Designing a minibinder against a bacterial lysozyme

Our target is a bacterial lysozyme: MVGDYSIRPCCRQFYGRNLIAQGISEEEARVLLERDVARAWHEVREHLPWAESQLSVVRFAVLVNMTFNLGIQGLLGFHEMLQALQQGDYAGAADAMVQSLWYQQTGERARTLVEQMRSNRWPALPRTTAL

Our starting binder has 64 residues: FEFLKFVKKKFKNEKEVEDKLNEAFQEFFRELEKKGFKSLSAKELGKEFGKLADEFIDWIFKNQ

Predicted complex (target, then binder):
């Protein structure tokens, strides 16, 4: 029972014992996440400067999400998708996404992102609480 | 990208982690639409995502 202080000060570190031994804590994981998201957003802006002003936030978010998972070089390889986006052909962009190996290998998240690109609507939130 | 590599290495349920992360992204972008994302730098956007991701990161570290 005694030692609640040592447990509480270590709460954000205790489930990372292996992570701390490997050099990463919960706070360090958050910093990594923040930097990865910032980098993805920056790289999309840098390599696709037309996208932020031309696309809605719904469609721009697709590019950031894909970059976070693929890296910017992976995103830039979607040549047909990007050409369609630059021309305002969002159905063509979504079709190009569907034809990719990324779509075949990513599953439901890829489907959600394709629908987001095609429809310009945010996906429905998971309805786990509705049950 | 270093976060996903690290998390995937530590967790057996990669799909569940990816689904939770996607939920956090979608919630974050919905909030950004209300605020106007063009007013924020990439660094600020990363920081804002980190704040919304606290529950996700807590969940990850509780479920390893």
């Amino acid at each position: 029972m005694v030692g609640d202080y040592s447990i509480r000060p270590c709460c954000r570190q205790f489930y990372g014992r292996n992570l701390i031994a490997q050099g990463i804590s919960e706070e360090e994981a958050r910093v990594l996440l923040e930097r990865d998201v910032a980098r993805a957003w920056h790289e999309v802006r840098e390599h696709l400067p037309w996208a932020e002003s031309q696309l809605s936030v719904v469609r721009f978010a697709v590019l950031v999400n894909m970059t976070f998972n693929l890296g910017i070089q992976g995103l830039l390889g979607f040549h047909e998708m990007l050409q369609a986006l630059q021309q305002g052909d969002y159905a063509g962009a979504a079709d190009a996404m569907v034809q990719s190996l990324w779509y075949q290998q990513t599953g439901e998240r890829a489907r959600t992102l394709v629908e987001q690109m095609r429809s310009n609507r945010w996906p429905a939130l998971p309805r786990t609480t509705a049950l | 990208f270093e976060f996903l590599k690290f998390v995937k290495k530590k967790f057996k349920n990669e799909k569940e982690v990816e689904d939770k992360l996607n939920e956090a992204f979608q919630e974050f972008f919905r909030e950004l639409e209300k605020k106007g994302f063009k007013s924020l730098s990439a660094k600020e956007l990363g920081k804002e995502f980190g704040k919304l991701a606290d529950e996700f990161i807590d969940w990850i570290f509780k479920n390893q």

The binder lays three helices across a mostly helical site. There the target offers nonpolar side chains, including L33, V37, W41, F68 and W122, alongside charged ones such as E26, R30 and D36. Every structure and binding change we discuss is a computer prediction, not an observation. Mutations are always in the binder, and each design builds on the running best, initially our starting sequence.

We begin in helix 2 with E33->Q. The glutamate touches target V57 and hydrogen-bonds to target W122. With this mutation included, the binder is predicted to track the running best closely. Glutamine keeps both contacts, so the negative charge seems dispensable. We don't carry ties forward, so E33 stays.

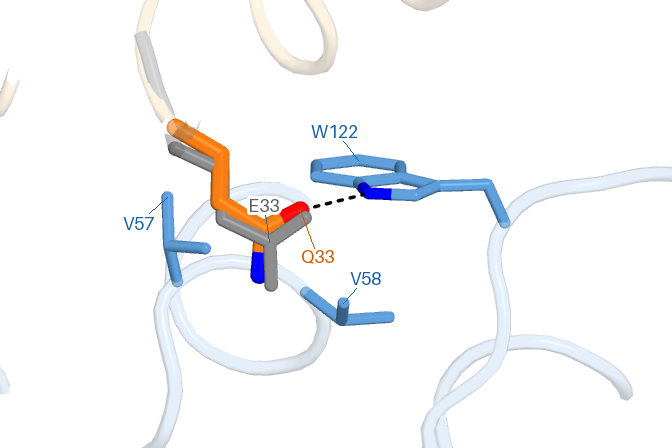
E33->Q near target V57 and W122, with the old side chain gray, the new one orange and target residues blue. Each close-up shows one of several predicted models, with close polar atoms joined by dashes; the description keeps to bonds found in a majority of the models.

Next come F6->Y, N22->D and F56->L, one per helix. F6 touches target L19 and I24, N22 meets target N65 and R109, and F56 rests on target L33. Introduce all three and you get no real shift in predicted binding. Tyrosine hydrogen-bonds to target I24's backbone, aspartate keeps asparagine's partners, and leucine finds no stable contact. Gains and losses may cancel.

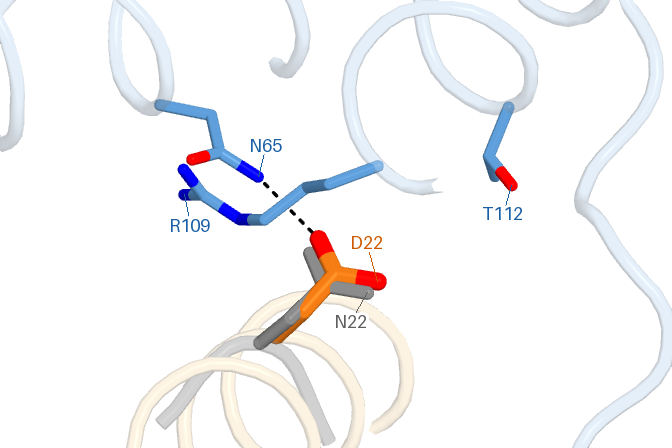
N22->D near target N65, R109 and T112.

In helix 3, F61->Y alters a ring lying against target S25, E26 and A29. Predicted affinity afterwards: essentially unchanged. Tyrosine adds hydrogen bonds to the target backbone at I24 and S25, which perhaps only repay the cost of displacing water.

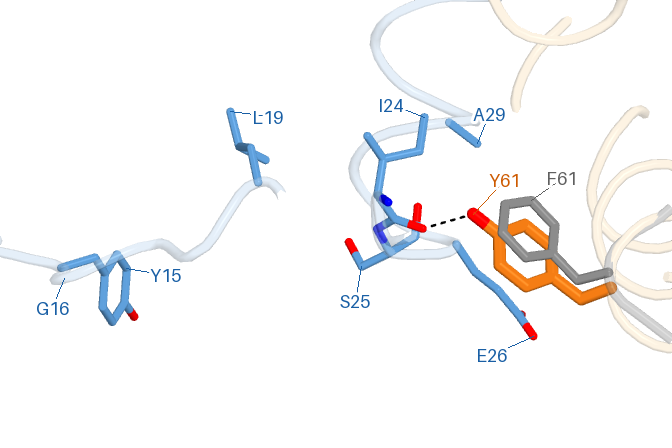
F61->Y near target I24, S25, E26 and A29.

Nearby, D58->L replaces an aspartate sitting close to another negative charge, target E26. On this one, predicted binding suffers. Leucine only grazes that glutamate. The repulsion is gone, but a greasy side chain with little to cover may be a poor trade.

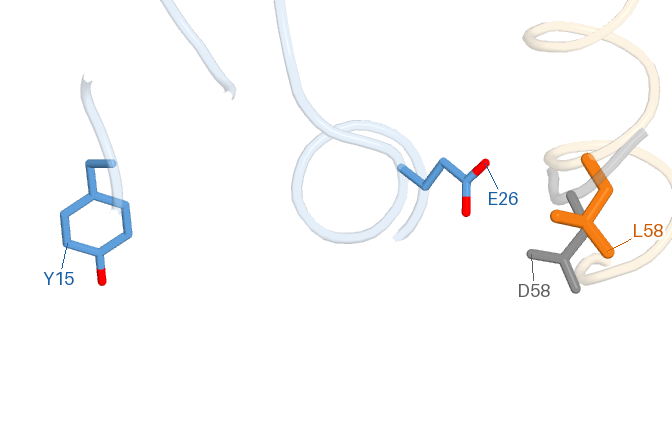
D58->L near target Y15 and E26.

Back in helix 2, E33->K reverses the charge beside target V57 and W122. When it comes to this mutation, computed binding gets worse. The binder cannot be placed reliably, so we have no new contacts to read. Lysine cannot accept a hydrogen bond from tryptophan as glutamate and glutamine can, which may be why.

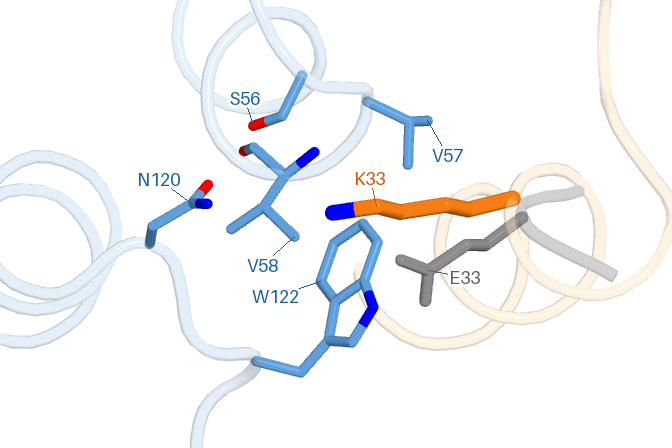
E33->K laid onto the earlier design's pose, near target V57 and W122.

Now we combine F28->M in helix 2 with F49->Y and D54->N in helix 3. F28 skims target W41, F49 covers target L33 and V37, and D54 forms a salt bridge with target R30. As long as this trio is included, the binder is expected to underperform the running best by a wide margin. Its position on the target is uncertain, and this design alone cannot apportion the blame.

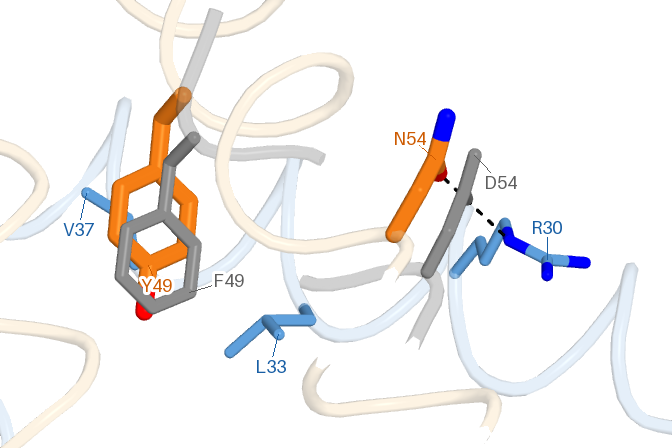
F49->Y and D54->N near target R30, L33 and V37.

In the loop before helix 3, S41->T changes a serine that just brushes target R45. Introduce it and you get no appreciable shift in modelled binding. Threonine makes the same faint contact, so its extra methyl probably has little to do.

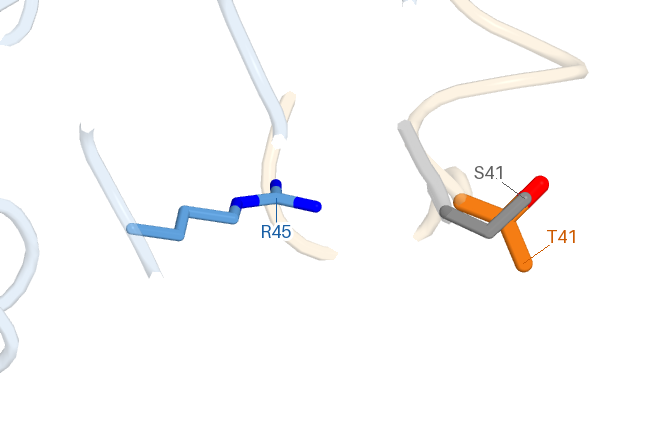
S41->T near target R45.

With D58->R, we return to the aspartate beside target E26. Predicted affinity after the charge reversal: about the same. Arginine hardly reaches the glutamate and forms no salt bridge. Taken with leucine, this suggests that position 58 prefers a water-loving side chain, whichever its charge.

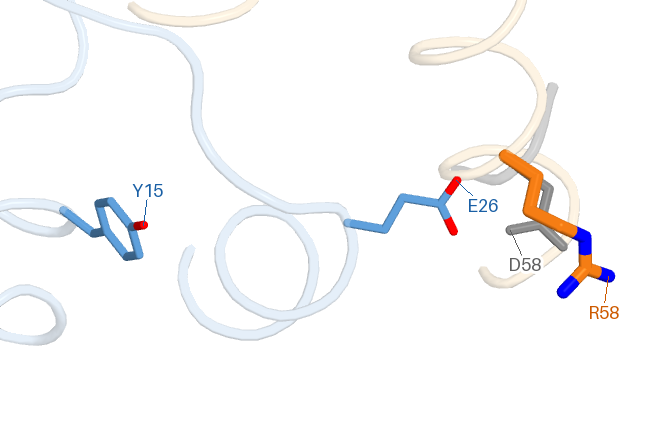
D58->R near target Y15 and E26.

F61->V removes the helix 3 ring that lies on target S25, E26 and A29. On this mutation, predicted binding improves greatly, and we have a new running best. Valine touches only target E26, while over in helix 1, K9 and K10 reach target I20 and L4's backbone hydrogen-bonds to target D36. A bulky ring, whether phenylalanine or tyrosine, may have kept the binder from settling.

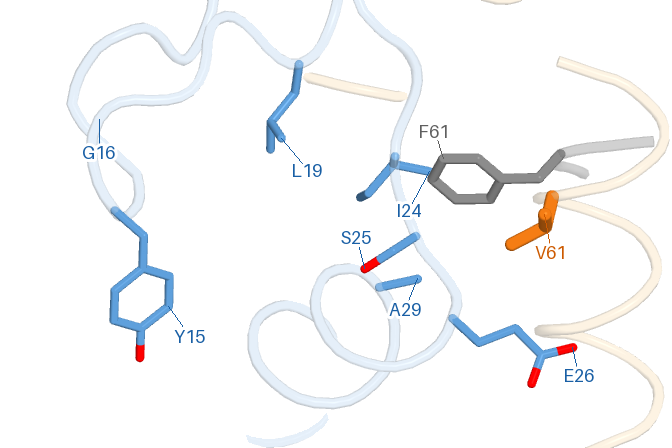
F61->V near target S25, E26 and A29.

Keeping V61, we try L4->F, L21->W and S41->E. The leucines, in helices 1 and 2, both touch target F68, and the loop serine grazes target R45. When it comes to this set, computed binding stays about where it was. Both new rings meet target F68, and tryptophan adds target N65 and R109. But glutamate finds no lasting partner and binder K47 loses its salt bridge to target E34, possibly offsetting any gain.

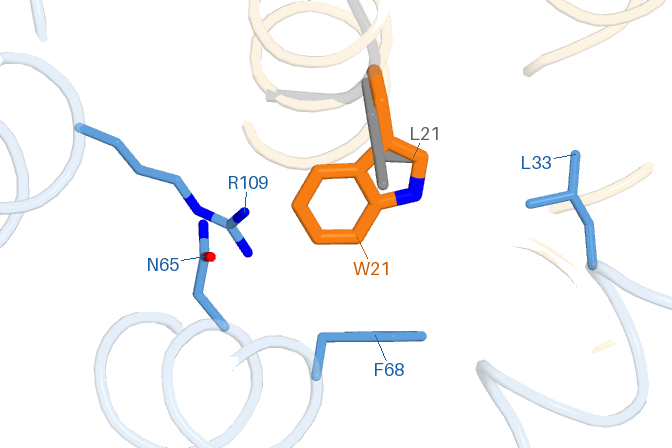
L21->W near target N65, F68 and R109.

F29->R replaces a helix 2 ring nestled among target W41, A61, V64 and W122. With arginine included, the binder is predicted to fall far below the running best. No dependable arrangement of the complex emerges. The likely trouble is burying a charge in a nonpolar pocket.

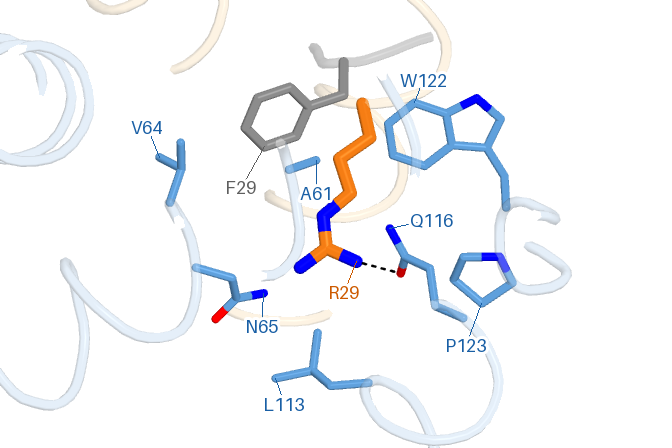
F29->R near target A61, V64 and W122.

Now take F49->Y alone, on the helix 3 ring covering target L33 and V37. Introduce that hydroxyl and you get a steep decline in predicted binding. Tyrosine keeps both partners, but binder K9 loses target I20, and binder K47 loses target E34. A polar group is probably costly on this greasy patch, and it could account for the earlier drop in the trio containing it.

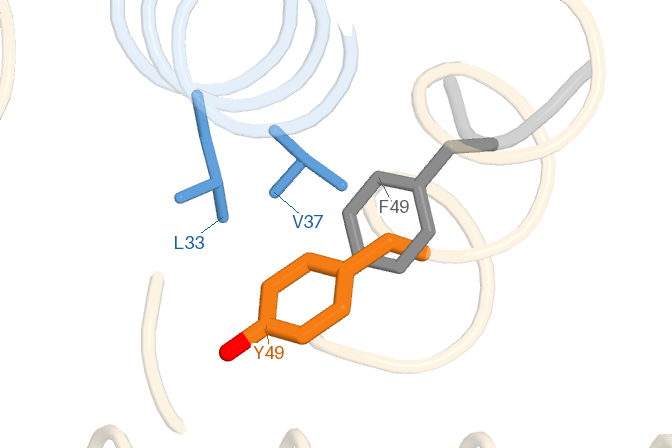
F49->Y near target L33 and V37.

At the binder's amino terminus, F1->M replaces a ring touching target D36, R39, A40, T67 and F68. Predicted affinity afterwards: improved, so M1 joins V61 in the running best. Methionine keeps all those partners except T67, while binder L4 gains target N69 and gives up its hydrogen bond to target D36. A flexible chain may fit here more easily than a rigid ring.

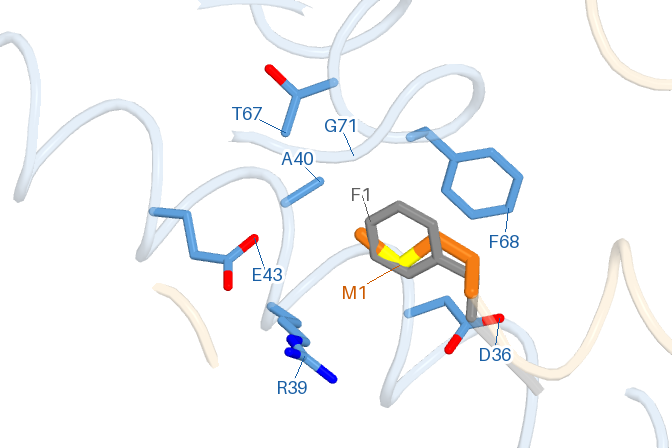
F1->M near target D36, R39, A40 and F68.

R30->Q changes the binder's helix 2 arginine, which lies against target W122 and L125 and hydrogen-bonds to target P123's backbone. On this substitution, modelled binding suffers. Glutamine retains only target W122, and the binder shifts, losing hydrogen bonds to target I20 and R45. Arginine's reach seems to help hold it in place.

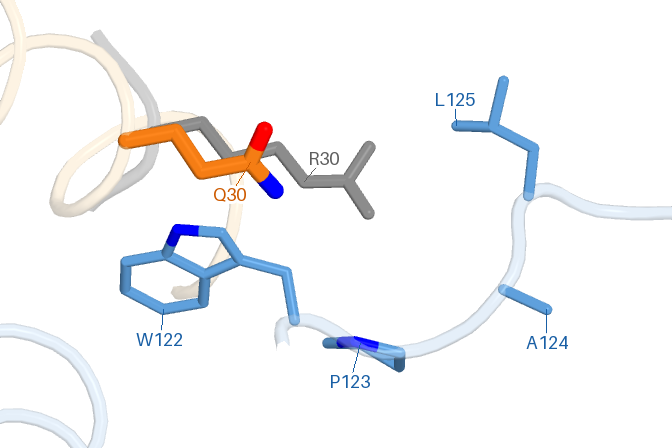
R30->Q near target W122, P123 and L125.

In the same helix, N22->F replaces an asparagine that hydrogen-bonds to target N65 and touches target R109. When it comes to this swap, predicted binding holds roughly level. The ring spreads over target N65, R109, T112 and L113, and binder D19 pairs with target R109, plausibly compensating for the lost hydrogen bond.

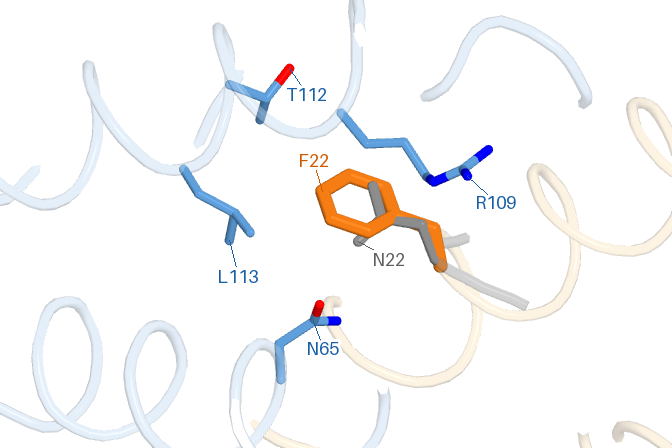
N22->F near target N65, R109, T112 and L113.

E2->R sits at the start of helix 1, where the glutamate's backbone hydrogen-bonds to target D36. As long as this mutation is included, the binder is expected to underperform the running best. That bond survives, but the binder moves and loses hydrogen bonds to target I20 and R45. The local contacts don't explain the movement.

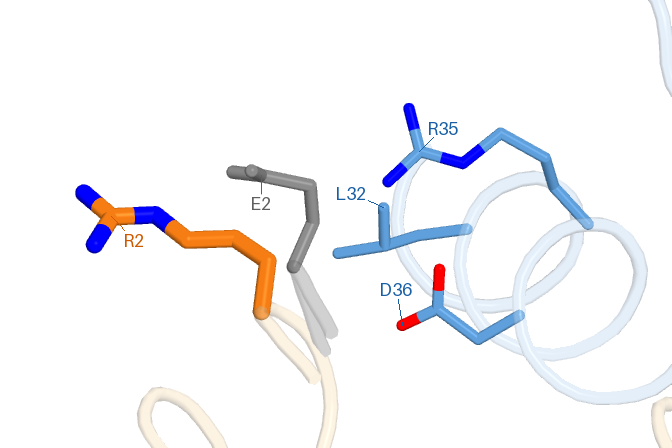
E2->R near target L32, R35 and D36.

Now consider E18->I in helix 2 with L45->V and D54->K in helix 3. E18 skims target R109, L45 rests on target W41, and D54 pairs with target R30 while sitting near the like charge of target E26. Introduce these together and you get an improvement in predicted binding, so we keep all three. Isoleucine lies against target R109, valine stays on target W41, and lysine forms a salt bridge with target E26. Turning repulsion into attraction is a plausible reason, though we cannot credit any one mutation.

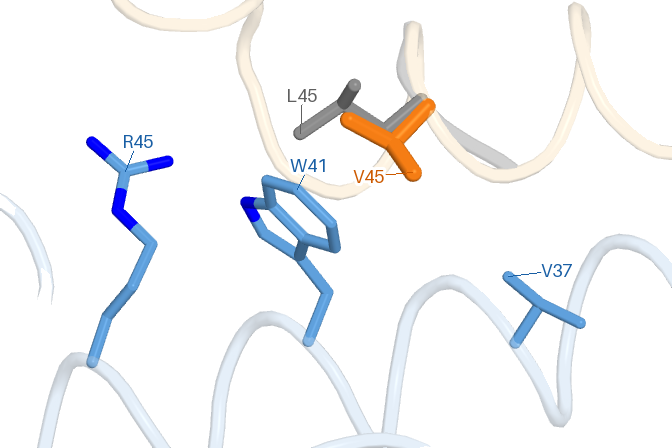
L45->V near target V37, W41 and R45.

Our best design overall carries F1->M, E18->I, L45->V, D54->K and F61->V. Its interface is modelled with confidence, and it is predicted to bind far better than the start. Here is its sequence: MEFLKFVKKKFKNEKEVIDKLNEAFQEFFRELEKKGFKSLSAKEVGKEFGKLAKEFIDWIVKNQ

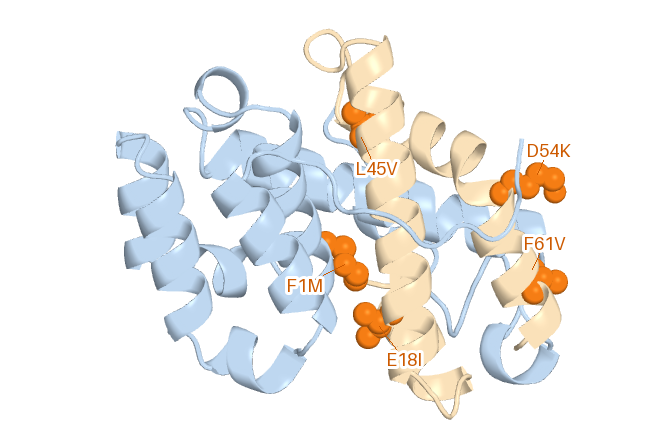
The final complex, with the target pale blue, the binder pale orange and side chains that differ from the start as orange spheres.

So what does this lysozyme want from a binder? The predictions favor a nonpolar centre, with binder F29 in the pocket lined by target W41 and W122, and binder F49 over target L33 and V37. Beside it, they favor a long arginine at binder position 30, reaching target P123's backbone, and a hydrogen-bond acceptor at 33 for target W122. Toward the binder's ends, they prefer flexible methionine at 1 and, especially, small valine at 61. Isoleucine at 18, valine at 45 and lysine at 54, facing target E26, are favored as a set, while binder positions 22 and 41 tolerate the changes tried.

The predictions argue most strongly against arginine at binder position 29 and a hydroxyl on the ring at 49. They also discourage a positive charge at 2 or 33, the shorter glutamine at 30, and a greasy leucine at 58.